# Side-chain swaps in a nanobody against a plasmid stabilization protein

The target was a bacterial plasmid stabilization protein, or possibly one domain of it.

Target sequence: MKTSSKLTKRNPSLEPQLEKVLIELKKDPFTPSLKTHKLKGDMEGLFACSLTHELRIIFELSSKTIRLLDIGSHDEVY

Starting nanobody: QVQLVESGGGLVQVGGSLRLSCVVSGSLFDFATVGWYRQAPGKRREMVADIDIDGITNYAGSVKGRFTISRDNAKKTSYLQMNNVKPEDTGVYYCRLPSILEYWGQGTQVTVSS

Predicted starting complex, target first:
Amino acid sequence: MKTSSKLTKRNPSLEPQLEKVLIELKKDPFTPSLKTHKLKGDMEGLFACSLTHELRIIFELSSKTIRLLDIGSHDEVY
Amino acid sequence: QVQLVESGGGLVQVGGSLRLSCVVSGSLFDFATVGWYRQAPGKRREMVADIDIDGITNYAGSVKGRFTISRDNAKKTSYLQMNNVKPEDTGVYYCRLPSILEYWGQGTQVTVSS
């Protein structure tokens, strides 16, 4: 069950990790530590990278921009 | 920490103009659509306008032609220019990063007086 606003009450413990991942993502979305991969099915054309062991960032990649679409767990993303 | 800070609200006469600002701390601004929402007393919070990272905008029908959203990515700031304001524009205005985490500002009050 995917609910894109499931971190709606803010999770302050995630903010340092989120900032770290976003800095890495801006530099190179395919840096190995991000574990970036293409998504399939309904999300074909999109990518996911690791935020934590349990959470992924879903994003759209173009030649010049990275657009973040959602953050969710394995169960919420796949 | 991610913070969204709205400013620029206040009292404005019908037909007047006001510019709101939303400053976002941290890198999330660079990857996200910025949205402006408003809530009048006794009503649900409603979308006013949004702007994506490519500068593409969407407006609620009630504000189209009167409000203009913009963003300055170097300053991590979104602006909402409110022109020809009406009494129904009265409310608390919030900025939001709607497509990632539930980040909202504290809101800025806009009061339209006749």
């Amino acid at each position: 069950m995917k609910t894109s606003s499931k971190l709606t009450k803010r999770n302050p413990s995630l903010e340092p990790q989120l900032e770290k991942v976003l800095i890495e993502l801006k530099k190179d979305p395919f840096t190995p530590s991000l574990k970036t991969h293409k998504l399939k099915g309904d999300m074909e054309g999109l990518f996911a990278c690791s935020l934590t062991h349990e959470l992924r960032i879903i994003f759209e990649l173009s030649s010049k921009t990275i657009r973040l679409l959602d953050i969710g767990s394995h169960d919420e993303v796949y | 920490q991610v913070q969204l800070v709205e400013s620029g609200g206040g009292l404005v006469q019908v037909g007047g103009s006001l510019r709101l600002s939303c400053v976002v701390s941290g890198s999330l601004f660079d990857f996200a659509t910025v949205g402006w929402y408003r809530q009048a007393p006794g009503k649900r919070r409603e979308m006013v306008a949004d702007i994506d990272i490519d500068g593409i905008t969407n407006y609620a029908g009630s504000v189209k032609g009167r409000f203009t959203i913009s963003r300055d990515n170097a300053k991590k700031t979104s602006y909402l220019q409110m022109n020809n304001v009406k009494p129904e524009d009265t409310g608390v205005y919030y900025c939001r990063l709607p497509s990632i985490l539930e980040y909202w500002g504290q809101g800025t009050q806009v009061t339209v007086s006749s």

The site spanned a helical face of the target, including E15, E19, L22 and K26, and a strand running from I66 to I71. Numbering is sequential along each chain, with no antibody scheme applied. All structures and effects on binding described here came from prediction, not from experiment. Each design was built on the running best and compared with it.

## CDR1 and CDR3 across helix and strand

The first design was F31Y/S99L. Binder F31, in CDR1, lay against target L22, L25, K26, I66 and L68, while S99, in CDR3, grazed target L68 to D70. The pair was predicted to destabilize the complex severely, and no reliable pose emerged. A hydroxyl may suit F31's largely hydrophobic pocket poorly, or leucine may crowd the strand.

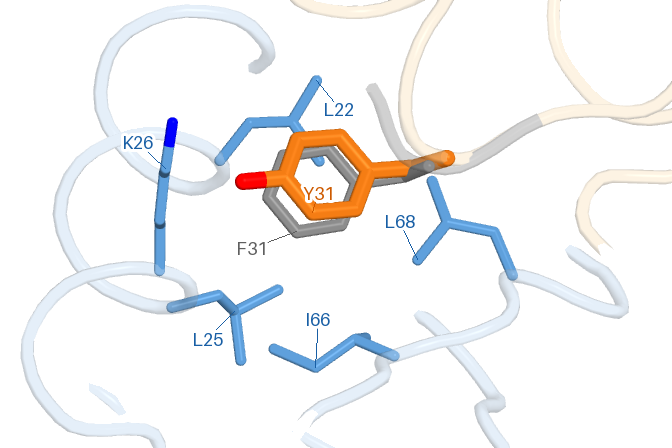
F31Y beside target L22, L25, K26, I66 and L68, with the old side chain gray, the new one orange and target residues blue. Dashes in these pictures mark polar contacts in a single prediction; only those that persist from model to model count as bonds in the text.

S27W/T33Y altered CDR1 twice. Binder S27 hydrogen-bonded to target E19 and touched L22, whereas T33 had no stable contact. This design scored far below the start and could not be placed confidently. Tryptophan lacks serine's hydroxyl and may be too bulky, although T33Y could have contributed.

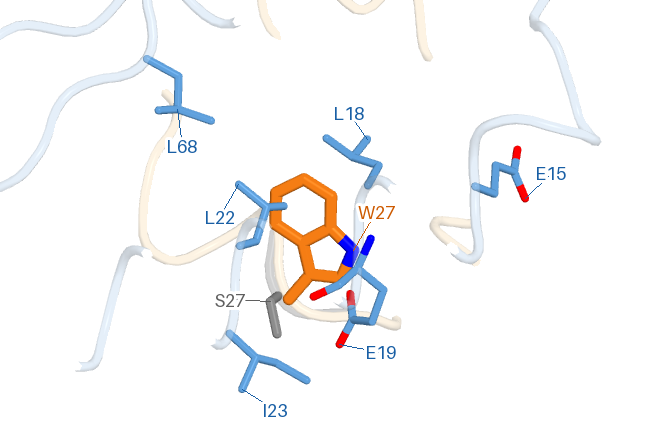
S27W, overlaid on the earlier pose, near target E19, L22 and I23.

I100M replaced a CDR3 residue resting on target L68 and I71. The swap was predicted to be neutral and was not kept. Methionine held both contacts and added target D70, suggesting some tolerance among hydrophobic side chains.

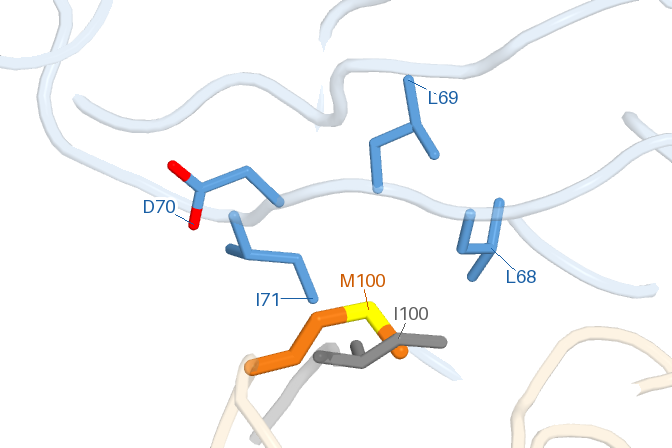
I100M beside target L68, L69, D70 and I71.

Y103N removed a CDR3 ring from target E15 and gave a poorer predicted binder. Asparagine touched target K9 instead, while binder Q1 met target E15 and binder E102 met target K6. These contacts apparently did not compensate for the ring.

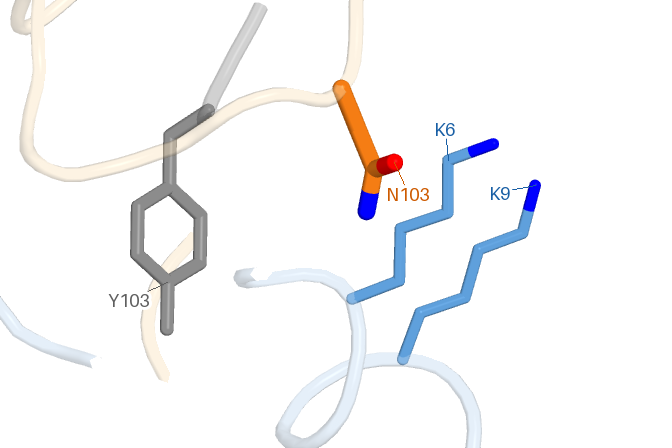
Y103N near target K6 and K9, with the old binder overlaid on the new pose.

S27R exchanged the serine bonded to target E19 for a long cation. It was predicted to bind far worse, with no dependable pose. Although arginine can pair with glutamate, the position probably needs a compact hydrogen-bonding group.

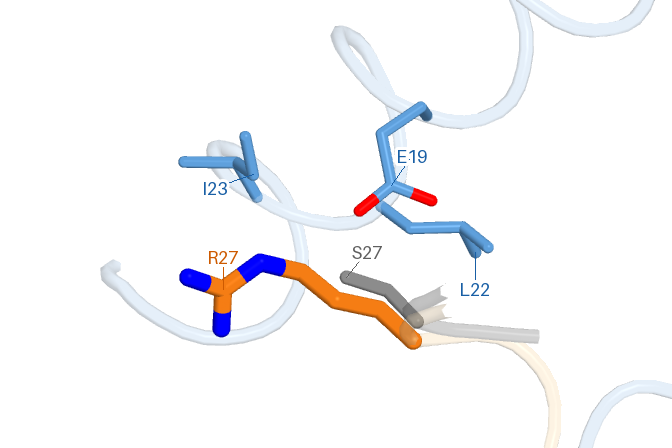
S27R near target E19, L22 and I23.

## CDR2 and the target strand

D52Y replaced a CDR2 aspartate that formed a salt bridge with target R67. It was predicted to stabilize the complex and became the running best. Y52 itself made no consistent contact. Target R67 also lost binder I53 and D54, and binder F31 lost its backbone hydrogen bond to target L68. Binder D30 now packed against target K26, although the like-charged binder K76 also came near. These changes did not readily explain the gain.

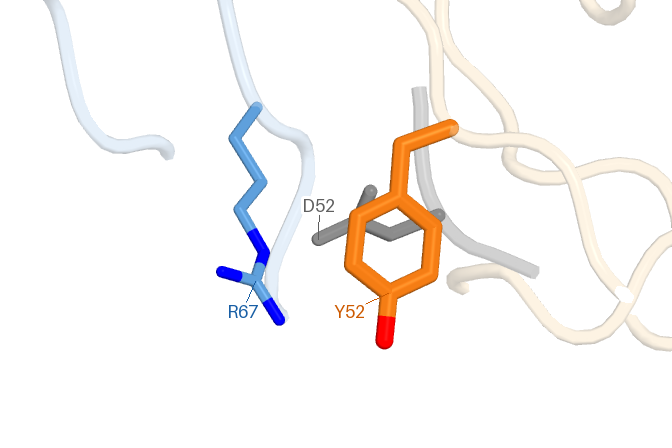
D52Y near target R67.

In G55D/I100V, the CDR2 glycine had no regular contact, while binder I100 now covered target L68 through I71. The design scored below the running best. D55 stayed clear of the target, V100 missed target L69, and binder I53 regained target R67. The shorter valine may have covered the strand less well.

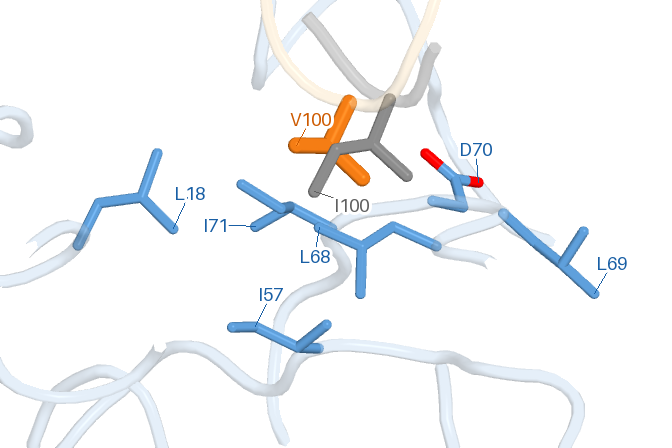
I100V beside target L68, L69, D70 and I71.

## The charged edge at target K26

D30E/D54G lengthened the CDR1 aspartate salt-bridged to target K26 and removed a CDR2 side chain that brushed target T65. It was a much poorer predicted binder, with an uncertain pose. Glutamate may have misplaced the charge, or glycine may have loosened CDR2.

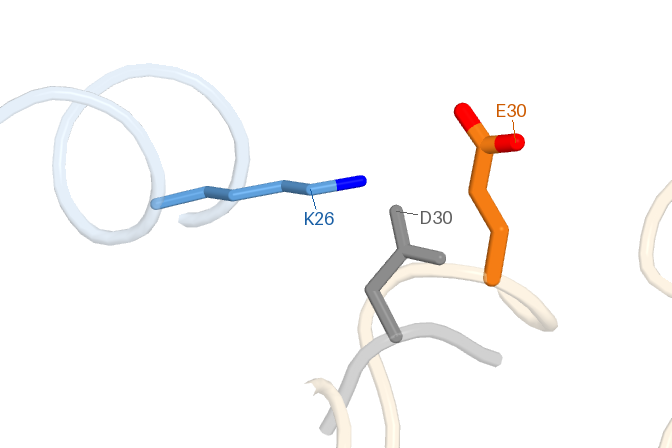
D30E beside target K26.

D30L/E102Q changed the same partner of target K26, along with a CDR3 glutamate lightly touching target K2, S4 and S5. The combination was predicted to be strongly deleterious, leaving no trustworthy pose. Leucine cannot form the salt bridge, but the two lost charges could not be judged separately.

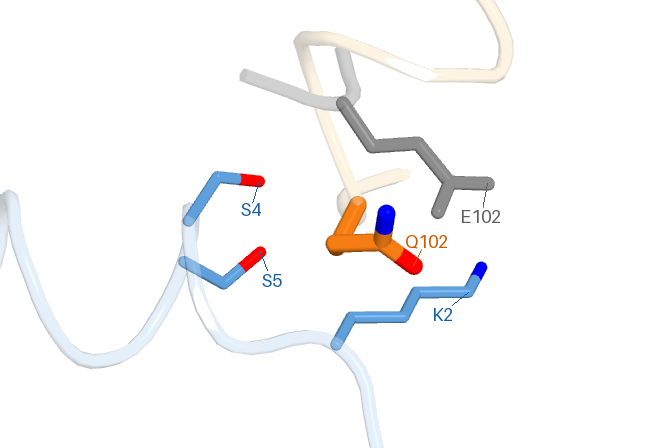
E102Q, overlaid on the earlier pose, near target K2, S4 and S5.

## The helical face and the hydrophobic contacts

S27K/S99Y replaced the binder serine bonded to target E19 and another that grazed target L68. The design scored far below the running best and had no confident placement. As with arginine, positive charge at 27 seemed a poor substitute for serine's fit, though tyrosine may also have crowded the strand.

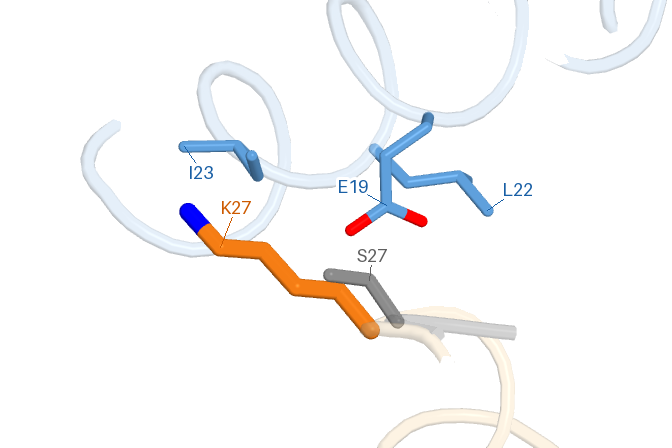
S27K, overlaid on the earlier pose, near target E19, L22 and I23.

L101I/Y103W changed two CDR3 residues. L101 sat against target T8, L18 and I71, and Y103 both packed against and hydrogen-bonded to target E15. The pair was predicted to bind much worse. I101 only skimmed T8, and W103 had no lasting contact. Binder D30 and I100 also lost some packing, although F31 and I53 recovered contacts with the target strand. Side-chain shape evidently mattered beyond hydrophobicity.

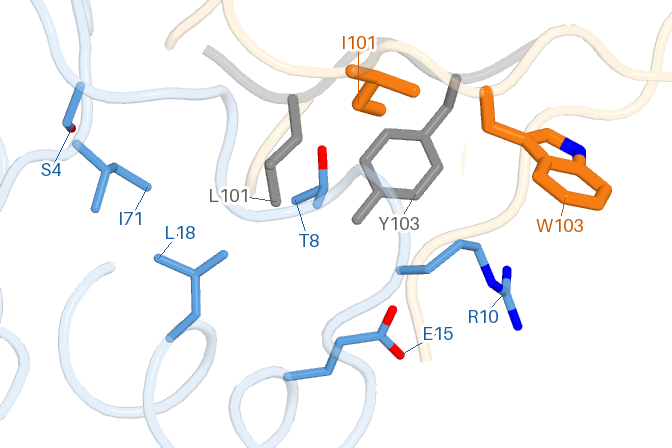
L101I/Y103W near target T8, E15, L18 and I71.

L28T/I100V shortened the CDR1 leucine on target L22 and the CDR3 isoleucine on target L68 through I71. A large destabilization was predicted, and the pose was unresolved. The smaller, polar threonine may have left L22 poorly covered, but its effect was not isolated.

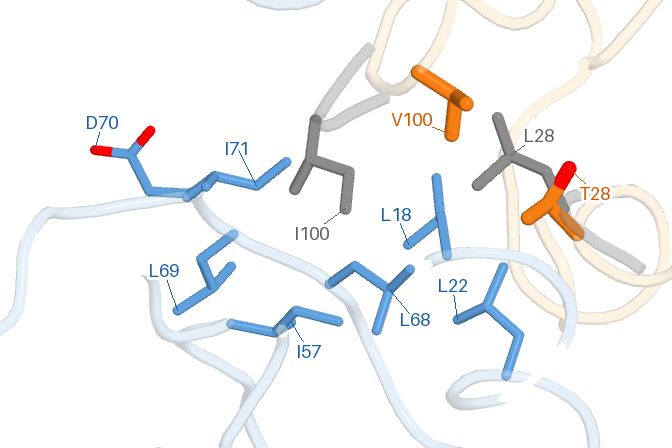
L28T/I100V, overlaid on the earlier pose, near target L22 and L68 to I71.

L28S/I100L revisited those contacts with target L22 and the strand. It too was a far poorer predicted binder without a reliable pose. Both designs made binder position 28 polar, consistent with a need for hydrophobic packing there, yet both also changed position 100.

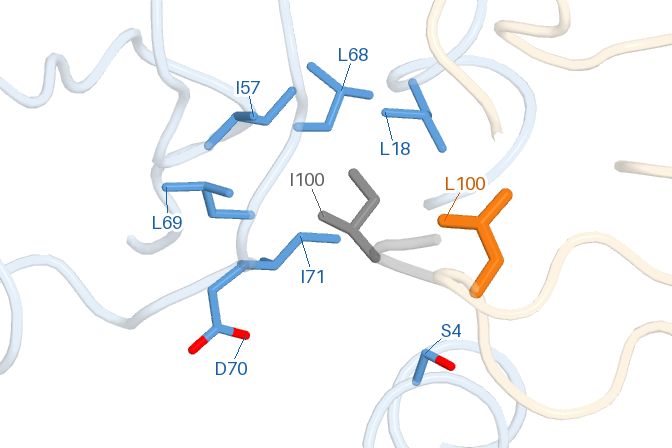
I100L, overlaid on the earlier pose, near target L18 and L68 to I71.

## Loop positions in and around the site

G55D alone changed the CDR2 glycine that lacked a stable contact. It scored level with the running best and was not retained. D55 made no steady contact either, and binder K76 no longer neighboured target K26. This pointed to valine, or the combination, as the cost in G55D/I100V.

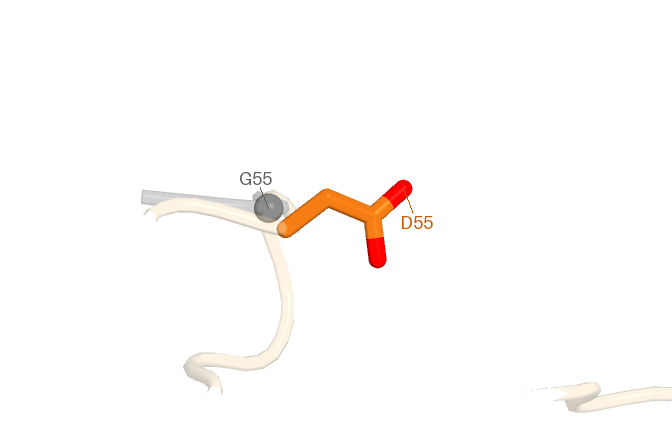
G55D, with no target residue close enough to be drawn.

P98K/I100V paired a CDR3 proline lacking persistent contact with the isoleucine on target L68 through I71. The design was predicted to be beneficial and became the running best, D52Y/P98K/I100V. V100 kept those strand contacts, while K98 formed no steady ones, so contacts did not account for the improvement. Replacing proline may have let the loop accommodate valine, but P98K was never tested alone.

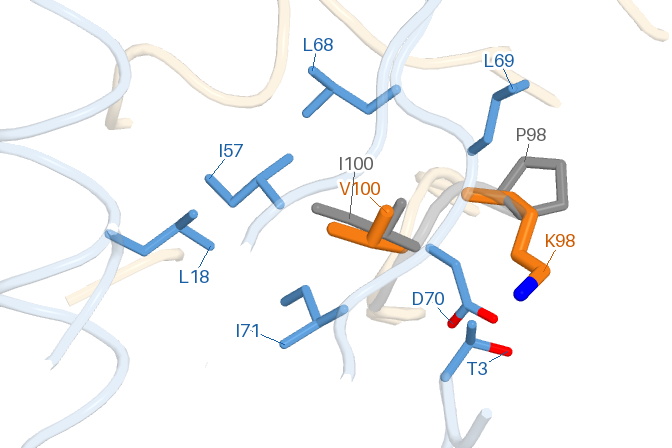
P98K/I100V near target T3, L18 and L68 to I71.

G26D/S27G altered a CDR1 glycine that brushed target E19 and the serine hydrogen-bonded to it. The design was predicted to bind far worse. D26 placed a negative charge near E19, and G27 only grazed target E19 and L22. Repulsion and lost hydrogen bonds were both plausible causes.

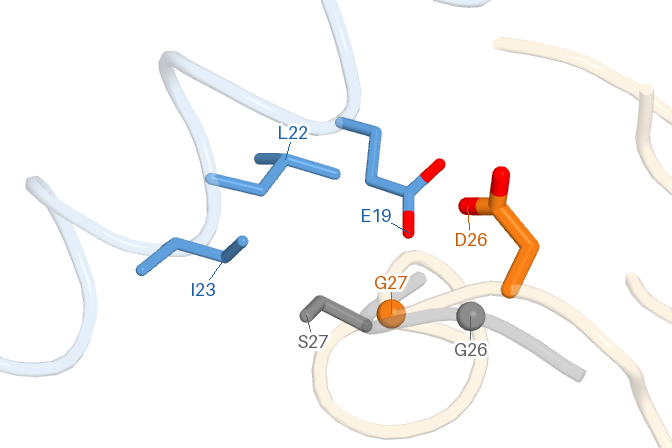
G26D/S27G near target E19, L22 and I23.

G55D was applied to the new running best, where binder G55 still had no regular contact. It was again predicted to be neutral and was left out. D55 did not engage the target, as expected for a peripheral position.

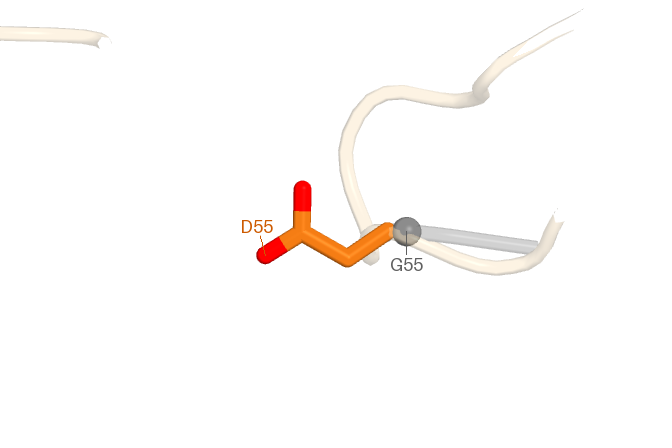
G55D, with no target residue within drawing range.

## What the target wants from a binder

The best design overall was D52Y/P98K/I100V, a far better predicted binder than the start, with a confidently modelled interface.

Final nanobody: QVQLVESGGGLVQVGGSLRLSCVVSGSLFDFATVGWYRQAPGKRREMVADIYIDGITNYAGSVKGRFTISRDNAKKTSYLQMNNVKPEDTGVYYCRLKSVLEYWGQGTQVTVSS

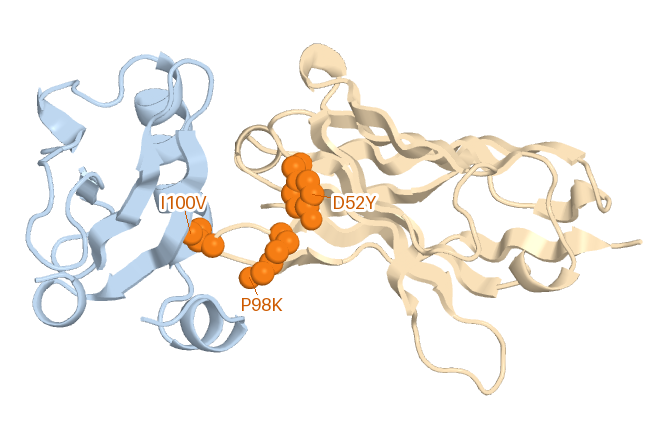
The final complex, with the target pale blue, the binder pale orange and side chains that differ from the start as orange spheres.

The predictions favor a hydrophobic centre, with binder L28 on target L22, F31 among target L22, L25, I66 and L68, and an aliphatic residue at 100 along the strand. Around it they favor a small hydroxyl at binder 27 for target E19, aspartate at 30 for target K26, and tyrosine at 103 for target E15. Support for L28, D30 and F31 came only from contacts and paired swaps. At binder 52, tyrosine was preferred to the salt-bridging aspartate, and valine at 100 was favored only alongside K98.

The predictions argue against long or bulky residues at binder 27 and against asparagine at 103. More tentatively, they disfavor an acid beside target E19, polar residues at binder 28, larger ones at 99, and reshaping L101 and Y103 together.